User: The target is a DUF3019 domain-containing protein from Bowmanella, and the site lies mostly on its strands, with some adjoining loops. The binder is a nanobody, numbered sequentially rather than by an antibody scheme.

Target: MLLLGFATNANQAPAQLLVSPDTCVTINKGRTCYTQVSIEWHLPQTGDYCLFLAGLSEPLACWQNRQQGNWQFEFSSSTSTTLLLKQGNEVLLSQEIQVNWVYESQRRKRNWRLF

Starting nanobody: QVKLQESGGGLVQPGGSLRLSCASSVPVSSLALIGWYRQAPGKQRELVAGINSSGRANYADSVKGRFTISRDDAKNTVFLQMNSLTTEDTAVYYCNALLEEGGDYDQYWGQGTQVTVSS

A model of the two together, with the target as the first chain:
Amino acid sequence: MLLLGFATNANQAPAQLLVSPDTCVTINKGRTCYTQVSIEWHLPQTGDYCLFLAGLSEPLACWQNRQQGNWQFEFSSSTSTTLLLKQGNEVLLSQEIQVNWVYESQRRKRNWRLF
Amino acid sequence: QVKLQESGGGLVQPGGSLRLSCASSVPVSSLALIGWYRQAPGKQRELVAGINSSGRANYADSVKGRFTISRDDAKNTVFLQMNSLTTEDTAVYYCNALLEEGGDYDQYWGQGTQVTVSS
């Protein structure tokens, strides 16, 4: 029996928070980096969810009675920043948008790939 | 400051199992989220599994049904049981913790542990 159009994805959707790009590059450390960021999220249960940048009290976007969503926004920050997908006060998923720079005032071995 | 120490990585044959551990310097029950990410060569780092302060776990589709995350509050340790491993699971696995203080969130990363699935 083919039921893909009616009940699919609601019970089988993976938990996922996709961020594109996940890295913003600026010229020097400390400068504000700007990039347009696209977000796509999925959770296995329908609910009310909000997307936040850590450190900000206002959500970027909220969805009511959903199990997936997408959003675009202009990211602007001089430091790497955490995205949070929440239900109420409960954090469910997180992702990092890294801020990198071309000219570094101090260099450490092998640190480039973990930022 | 949260320190995270991973262990349990190694070389295993396809179909085998490994158990990763992440010991935390603070109570794991106090973290907003703690879990595992992995990065294979040439790929972006991706979520594997996470467990939040209320014990709710979430898994990436690629590992659901094969991997189980669990939390031992008495030991301040999070475990990742990895079963039915395939070569596509080969990666460096990183523990990551998210600590909430005053409406801000600080991220902490472990050093990473290599998991290699090869015959």
């Amino acid at each position: 029996m083919l039921l893909l159009g009616f009940a699919t994805n609601a019970n089988q959707a993976p938990a996922q928070l996709l961020v594109s790009p996940d890295t913003c590059v600026t010229i020097n450390k400390g400068r504000t980096c700007y990039t347009q960021v696209s977000i796509e999220w999925h959770l296995p249960q329908t609910g009310d969810y909000c997307l936040f940048l850590a450190g900000l009290s206002e959500p970027l976007a909220c969805w009511q009675n959903r199990q997936q969503g997408n959003w675009q926004f202009e990211f602007s920050s001089s430091t790497s920043t955490t995205l949070l997908l929440k239900q109420g006060n409960e954090v469910l998923l997180s992702q990092e948008i890294q801020v990198n720079w071309v000219y570094e005032s101090q260099r450490r071995k092998r640190n480039w790939r973990l930022f | 400051q949260v320190k995270l120490q991973e262990s349990g990585g190694g070389l295993v044959q396809p179909g085998g199992s490994l158990r990763l551990s992440c010991a935390s310097s603070v109570p794991v029950s106090s973290l907003a989220l703690i879990g595992w990410y992995r990065q294979a060569p040439g790929k972006q780092r991706e979520l594997v599994a996470g467990i939040n302060s209320s014990g709710r776990a979430n898994y990436a589709d690629s590992v659901k049904g094969r991997f189980t995350i669990s939390r031992d509050d008495a030991k301040n340790t999070v475990f990742l049981q990895m079963n039915s491993l395939t070569t596509e699971d080969t990666a460096v696995y990183y523990c990551n913790a998210l600590l909430e203080e005053g409406g801000d969130y600080d991220q902490y990363w472990g050093q990473g542990t290599q998991v290699t699935v090869s015959s």

How do they meet?

Expert: All structures and binding effects here are computed, not measured. The nanobody's CDR2 reaches target Ala15 and Glu90, CDR1 lies against Val91 and Leu93, and CDR3 covers a patch around Leu84. Framework Tyr37 hydrogen-bonds to target Ser94.

User: Ser54 in CDR2 hydrogen-bonds to target Glu90. If we make S54N, do we lose affinity?

Expert: No, predicted affinity is about the same. Asparagine keeps the bond and rests against Glu90, so either small polar residue seems adequate. The starting design remains the current lead, on which each mutant is built.

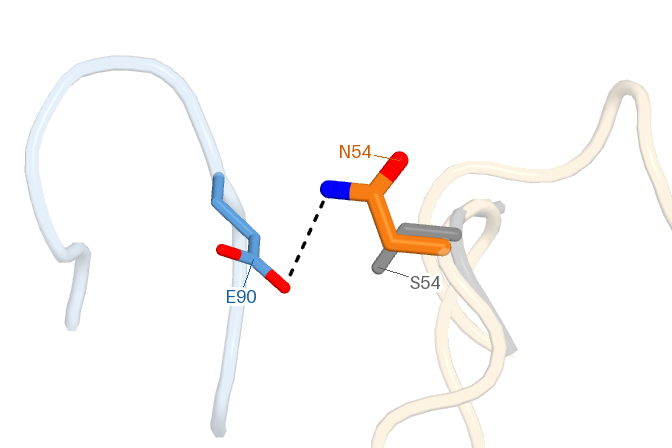
S54N beside target Glu90, with the old side chain gray, the new one orange and target residues blue. In every panel, a dashed line is a polar contact in that particular model; the discussion ignores those that don't recur across predictions.

User: Tyr59 in CDR2 pairs its backbone with that of target Ala15. Determine whether binding rises after Y59N.

Expert: Yes, predicted binding rises. Asparagine keeps the pairing and adds a hydrogen bond to the backbone of target Asn11, which may explain the gain. This mutant becomes the current lead.

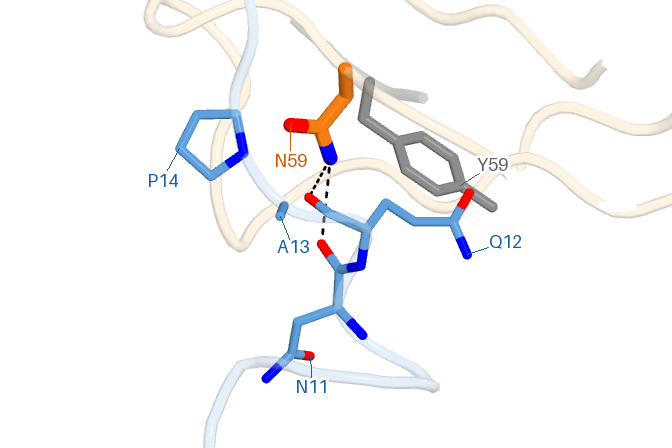
Y59N with target Asn11, Gln12, Ala13 and Pro14.

User: Arg56 in CDR2 hydrogen-bonds to target Gln87, forms a salt bridge with Glu90 and lies against Leu92. With R56L, does the binder become less sticky?

Expert: Yes, far less sticky in the prediction. Leucine only grazes Leu92, apparently too little to repay the lost polar contacts.

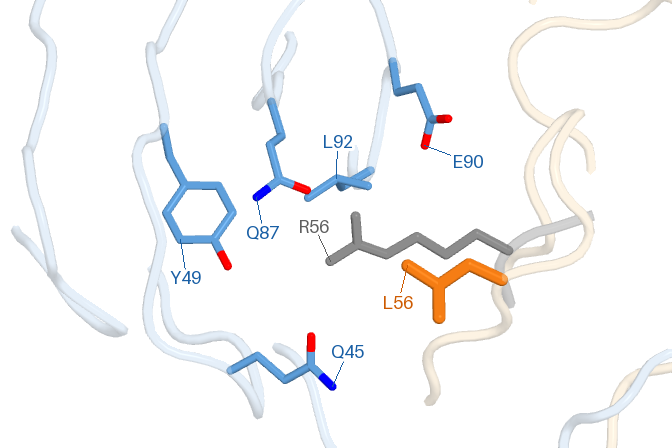
R56L with target Gln87, Glu90 and Leu92.

User: In CDR2, Ala57 brushes target Gln12 and Asn58 rests on Ala15. CDR3's Leu98 skims target Thr82, Leu84, Val91 and Ser94. If we make A57I, N58Y and L98H, do we lose affinity?

Expert: Yes, predicted affinity falls sharply, and no reliable binding arrangement emerges. Crowding by the larger CDR2 side chains is possible, but no single substitution can be blamed.

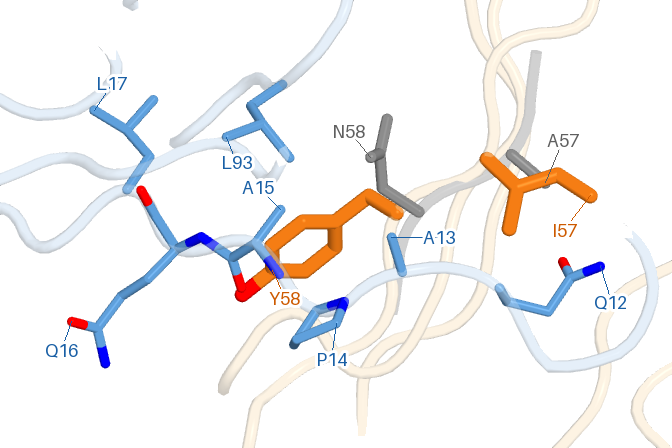
N58Y and A57I overlaid on the earlier pose, near target Gln12, Ala15 and Leu93.

User: Binder Ser54 and Arg56 both engage target Glu90, while binder Asn59 holds target Asn11 and Ala15. Determine whether binding rises after S54R, R56L and N59Y.

Expert: No, computed binding falls steeply, and the binder's placement is uncertain. The mutant repeats one unfavorable substitution and undoes a favorable one, leaving the role of S54R unclear.

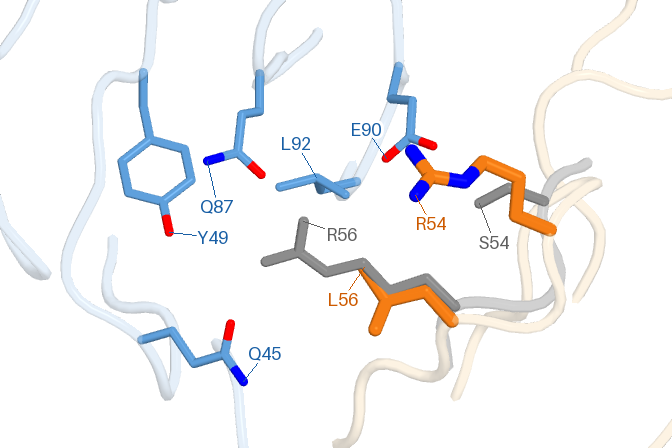
R56L and S54R overlaid on the earlier pose, near target Gln87, Glu90 and Leu92.

User: CDR1's Leu33 sits against target Val91, Leu92 and Leu93. Binder Ser54 bonds to target Glu90, and CDR3's Gly102 has no steady partner. With L33T, S54R and G102D, is the binder less sticky?

Expert: Yes, it is predicted to be much less sticky. There is no dependable pose, so contacts cannot explain the loss.

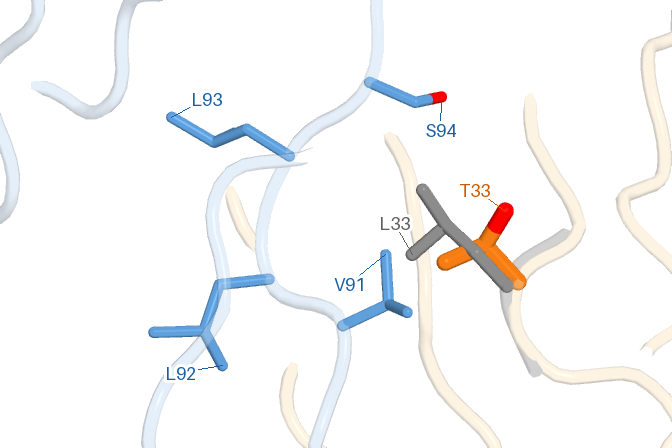
L33T with target Val91, Leu92, Leu93 and Ser94.

User: Binder Leu33 covers that same hydrophobic stretch, and binder Asn58 and Asn59 both meet target Ala15. If we make L33M, N58Y and N59H, do we lose affinity?

Expert: Yes, expected affinity drops greatly, with no trustworthy pose. Disturbing two contact regions together may be responsible.

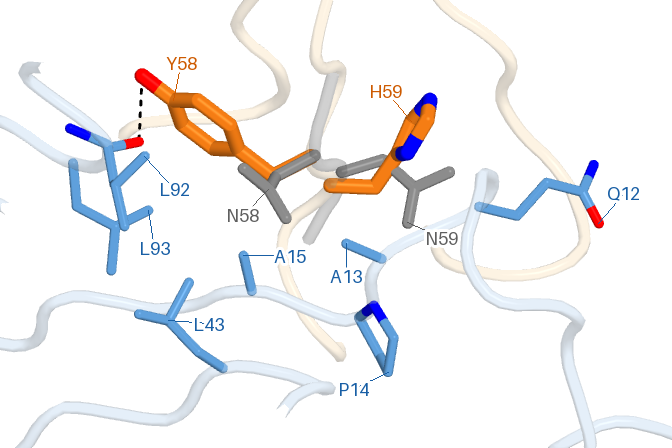
N58Y and N59H near target Pro14, Ala15 and Leu93.

User: Binder Arg56 engages target Gln87, Glu90 and Leu92, while binder Leu98 makes only glancing contacts. CDR3's Tyr105 lies on target Ala54, Leu84 and Val91 and hydrogen-bonds to Lys86. Determine whether binding rises after R56Y, L98W and Y105F.

Expert: No, predicted binding falls a long way, and the complex cannot be placed reliably. The lost charge, added bulk and missing hydroxyl could each contribute.

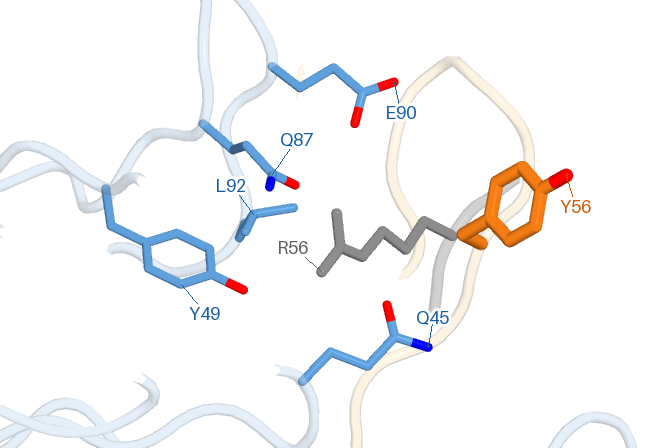
R56Y overlaid on the earlier pose, near target Gln87, Glu90 and Leu92.

User: Binder Leu33 still covers target Val91 through Leu93. With L33T alone, does the binder become less sticky?

Expert: Yes, far less sticky by prediction, again without a settled pose. The current lead, still carrying only Y59N, seems to depend on hydrophobic contact that the smaller, more polar threonine cannot supply.

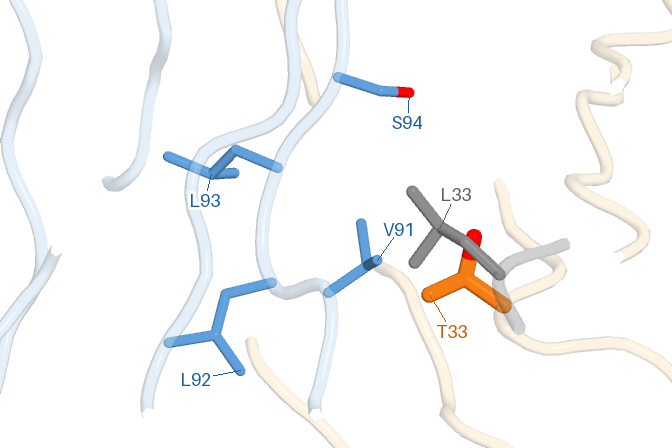
L33T beside target Val91 through Ser94.

User: Binder Leu33 and Arg56 share target Leu92, with the arginine also holding Gln87 and Glu90. CDR2's Ser53 has no steady contact. If we make L33I, S53K and R56L, do we lose affinity?

Expert: No, we gain a great deal of predicted affinity, and this mutant becomes the current lead. The binder shifts, putting its Ile33 against target Val91 and Leu93, and its Leu56 against target Ala15, Pro44 and Leu92. Framework Tyr37 trades target Ser94 for Glu96, while binder Lys53 finds no lasting partner.

The shift plausibly gives Leu56 the nonpolar surroundings it lacked when introduced alone, although the credit belongs to the combination.

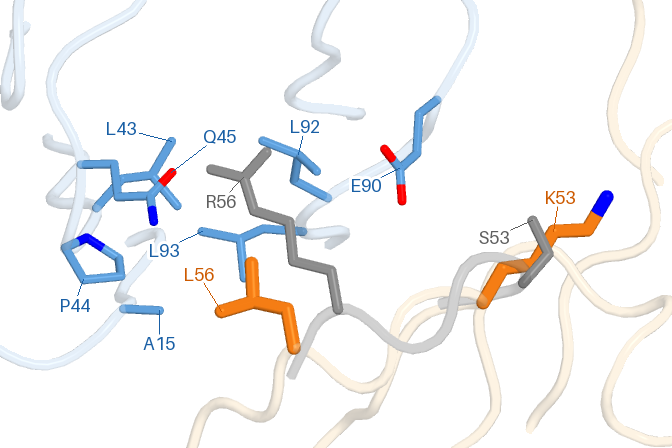
R56L and S53K with target Ala15, Pro44, Glu90 and Leu92.

User: Binder Tyr105 still covers target Ala54, Leu84 and Val91 and bonds to Lys86. Determine whether binding rises after Y105N.

Expert: No, modelled binding falls sharply. Asparagine merely brushes target Ala54, Gly55 and Leu84, and is probably too short to cover the patch or reach Lys86.

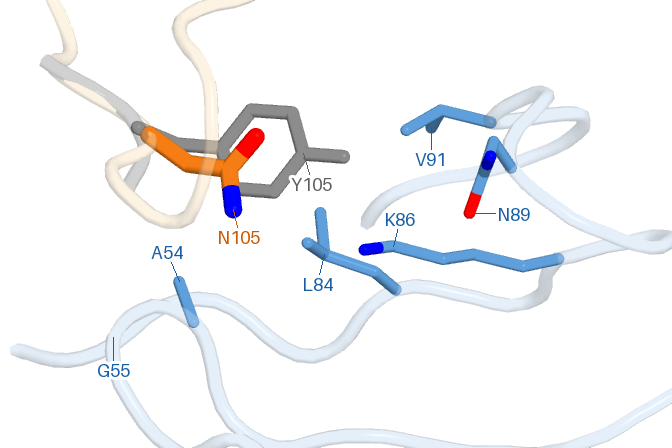
Y105N with target Ala54, Gly55, Leu84, Lys86 and Val91.

User: Binder Ser54 bonds to target Glu90, binder Leu56 nestles among target Ala15, Pro44 and Leu92, and CDR3's Gln107 bonds to target Thr82 and Glu96. With S54R, L56R and Q107K, is the binder less sticky?

Expert: Yes, much less sticky in the prediction. Both arginines form salt bridges with Glu90, and the lysine forms one with Glu96. However, the pose shifts, separating binder Ile33 from target Leu93 and binder Tyr37 from target Glu96. The charge pairs apparently cannot compensate for the lost packing.

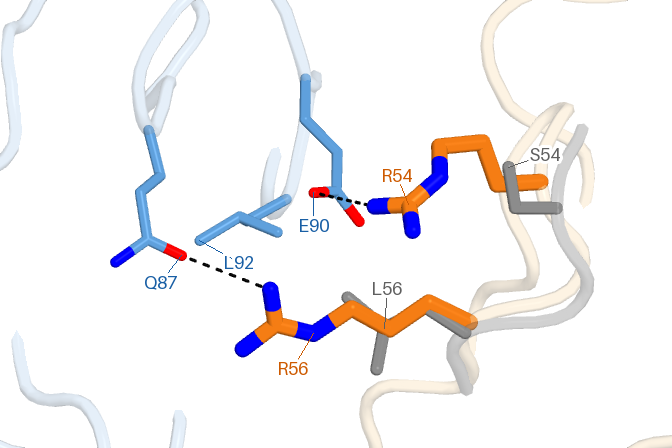
L56R and S54R near target Gln87, Glu90 and Leu92, with the old binder overlaid on the new pose.

User: Return to binder Tyr105, on the nonpolar patch beside target Lys86. If we make Y105R, do we lose affinity?

Expert: Yes, computed affinity falls greatly. The binder moves, and the arginine instead lies against target Tyr34 and pairs with Glu74. A positive charge probably suits the original patch and its neighboring lysine poorly.

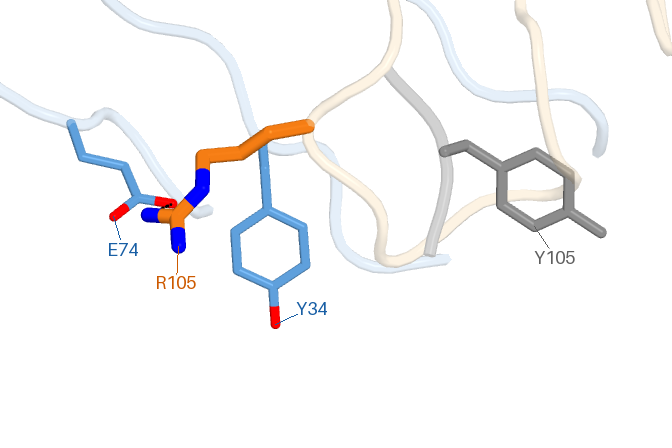
Y105R near target Tyr34 and Glu74, with the old binder overlaid on the new pose.

User: Binder Ile33 touches target Val91 and Leu93. In CDR2, Gly55 has no steady contact, and Asn58 rests on target Ala15 and Leu93. Determine whether binding rises after I33T, G55N and N58Q.

Expert: Yes, predicted binding rises, making this the current lead. Binder Thr33 keeps target Val91 and hydrogen-bonds to Ser94. Binder Gln58 keeps target Leu93 and bonds to the backbones of Leu17 and Ser94, while binder Asn55 has no steady partner.

The new bonds may explain the gain, though their contributions are not separated. Threonine was unfavorable at position 33 earlier, so its value seems to depend on the pose and its neighbors.

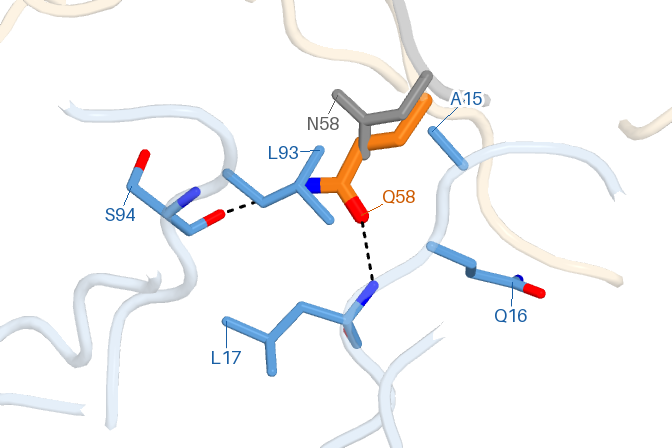
N58Q with target Ala15, Leu17, Leu93 and Ser94.

User: Binder Thr33 now meets target Val91 and Ser94. With T33L, does the binder become less sticky?

Expert: Yes, it is expected to be far less sticky. Leucine contacts target Leu93 instead and loses the Ser94 bond, while CDR3 loses contacts with target Ala54 and Glu96. The residue that suited the original pose may be too bulky for this one.

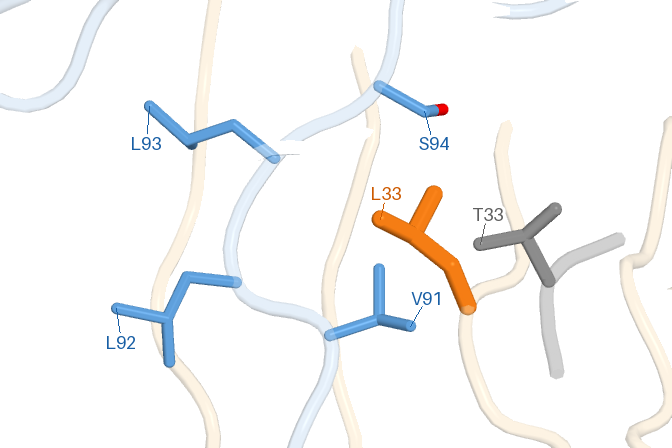
T33L with target Val91, Leu93 and Ser94.

User: Binder Gln58 bridges the backbones of target Leu17 and Ser94. If we make Q58V, do we lose affinity?

Expert: Yes, predicted affinity falls steeply. Valine touches target Ala15, Gln16 and Leu93, but its side chain cannot hydrogen-bond, and binder Asn59 also loses its backbone bond to target Gln16. Glutamine's reach and polar tip appear important.

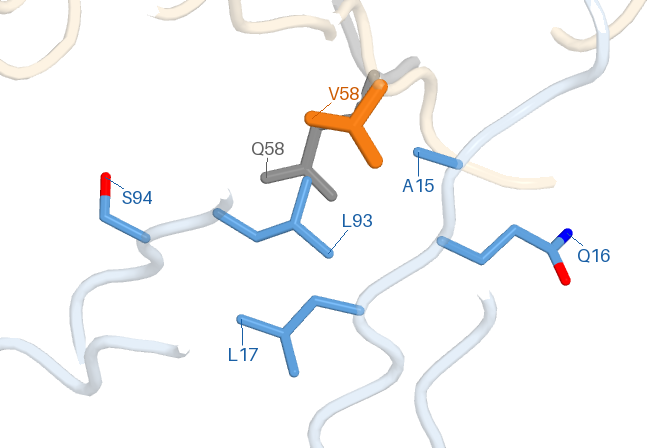
Q58V with target Ala15, Gln16, Leu17, Leu93 and Ser94.

User: Binder Leu98 grazes target Thr82, Leu84 and Ser94. Determine whether binding rises after L98I.

Expert: No, predicted binding stays about flat, so leucine is retained. Isoleucine sits more firmly on Thr82, but these similar side chains seem interchangeable here.

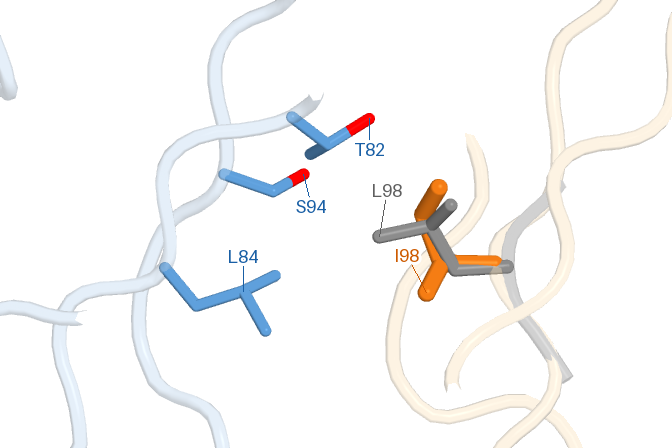
L98I with target Thr82, Leu84 and Ser94.

User: Which design is best overall?

Expert: It is the current lead, carrying L33T, S53K, G55N, R56L, N58Q and Y59N relative to the start. Its predicted binding is far better, and its interface is modelled with confidence.

Final nanobody: QVKLQESGGGLVQPGGSLRLSCASSVPVSSLATIGWYRQAPGKQRELVAGINKSNLAQNADSVKGRFTISRDDAKNTVFLQMNSLTTEDTAVYYCNALLEEGGDYDQYWGQGTQVTVSS

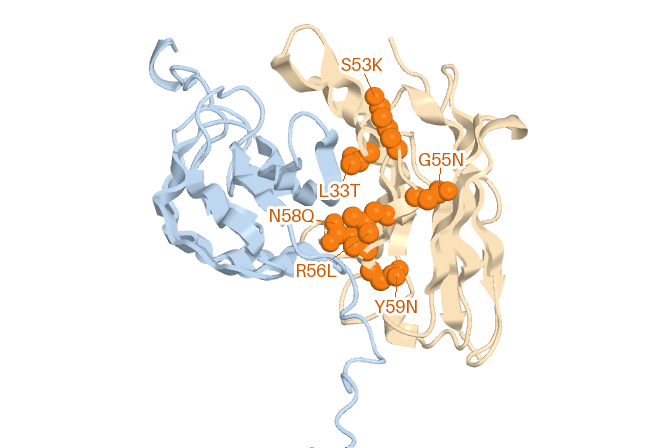
The final complex, with the target pale blue, the binder pale orange and side chains that differ from the start as orange spheres.

User: What does this target want from a binder?

Expert: The predictions favor nonpolar packing backed by well-placed hydrogen bonds. Binder position 105 prefers tyrosine, covering target Ala54, Leu84 and Val91 while bonding to Lys86. In the final pose, position 56 prefers leucine among target Ala15, Pro44, Leu92 and Leu93. Position 33 suits a compact threonine reaching target Ser94, and position 58 a glutamine bridging the backbones of target Leu17 and Ser94. A small polar residue at 54 serves target Glu90, while binder Tyr37, Arg45, Gln107 and Trp109 gather around target Glu96.

The predictions argue against a short polar or positively charged residue at 105, against removing the final pose's hydrogen bonds at 33 and 58, and against adding salt bridges at the expense of packing. They also favor judging positions 33 and 56 in context, since the preferred side chains change with the pose.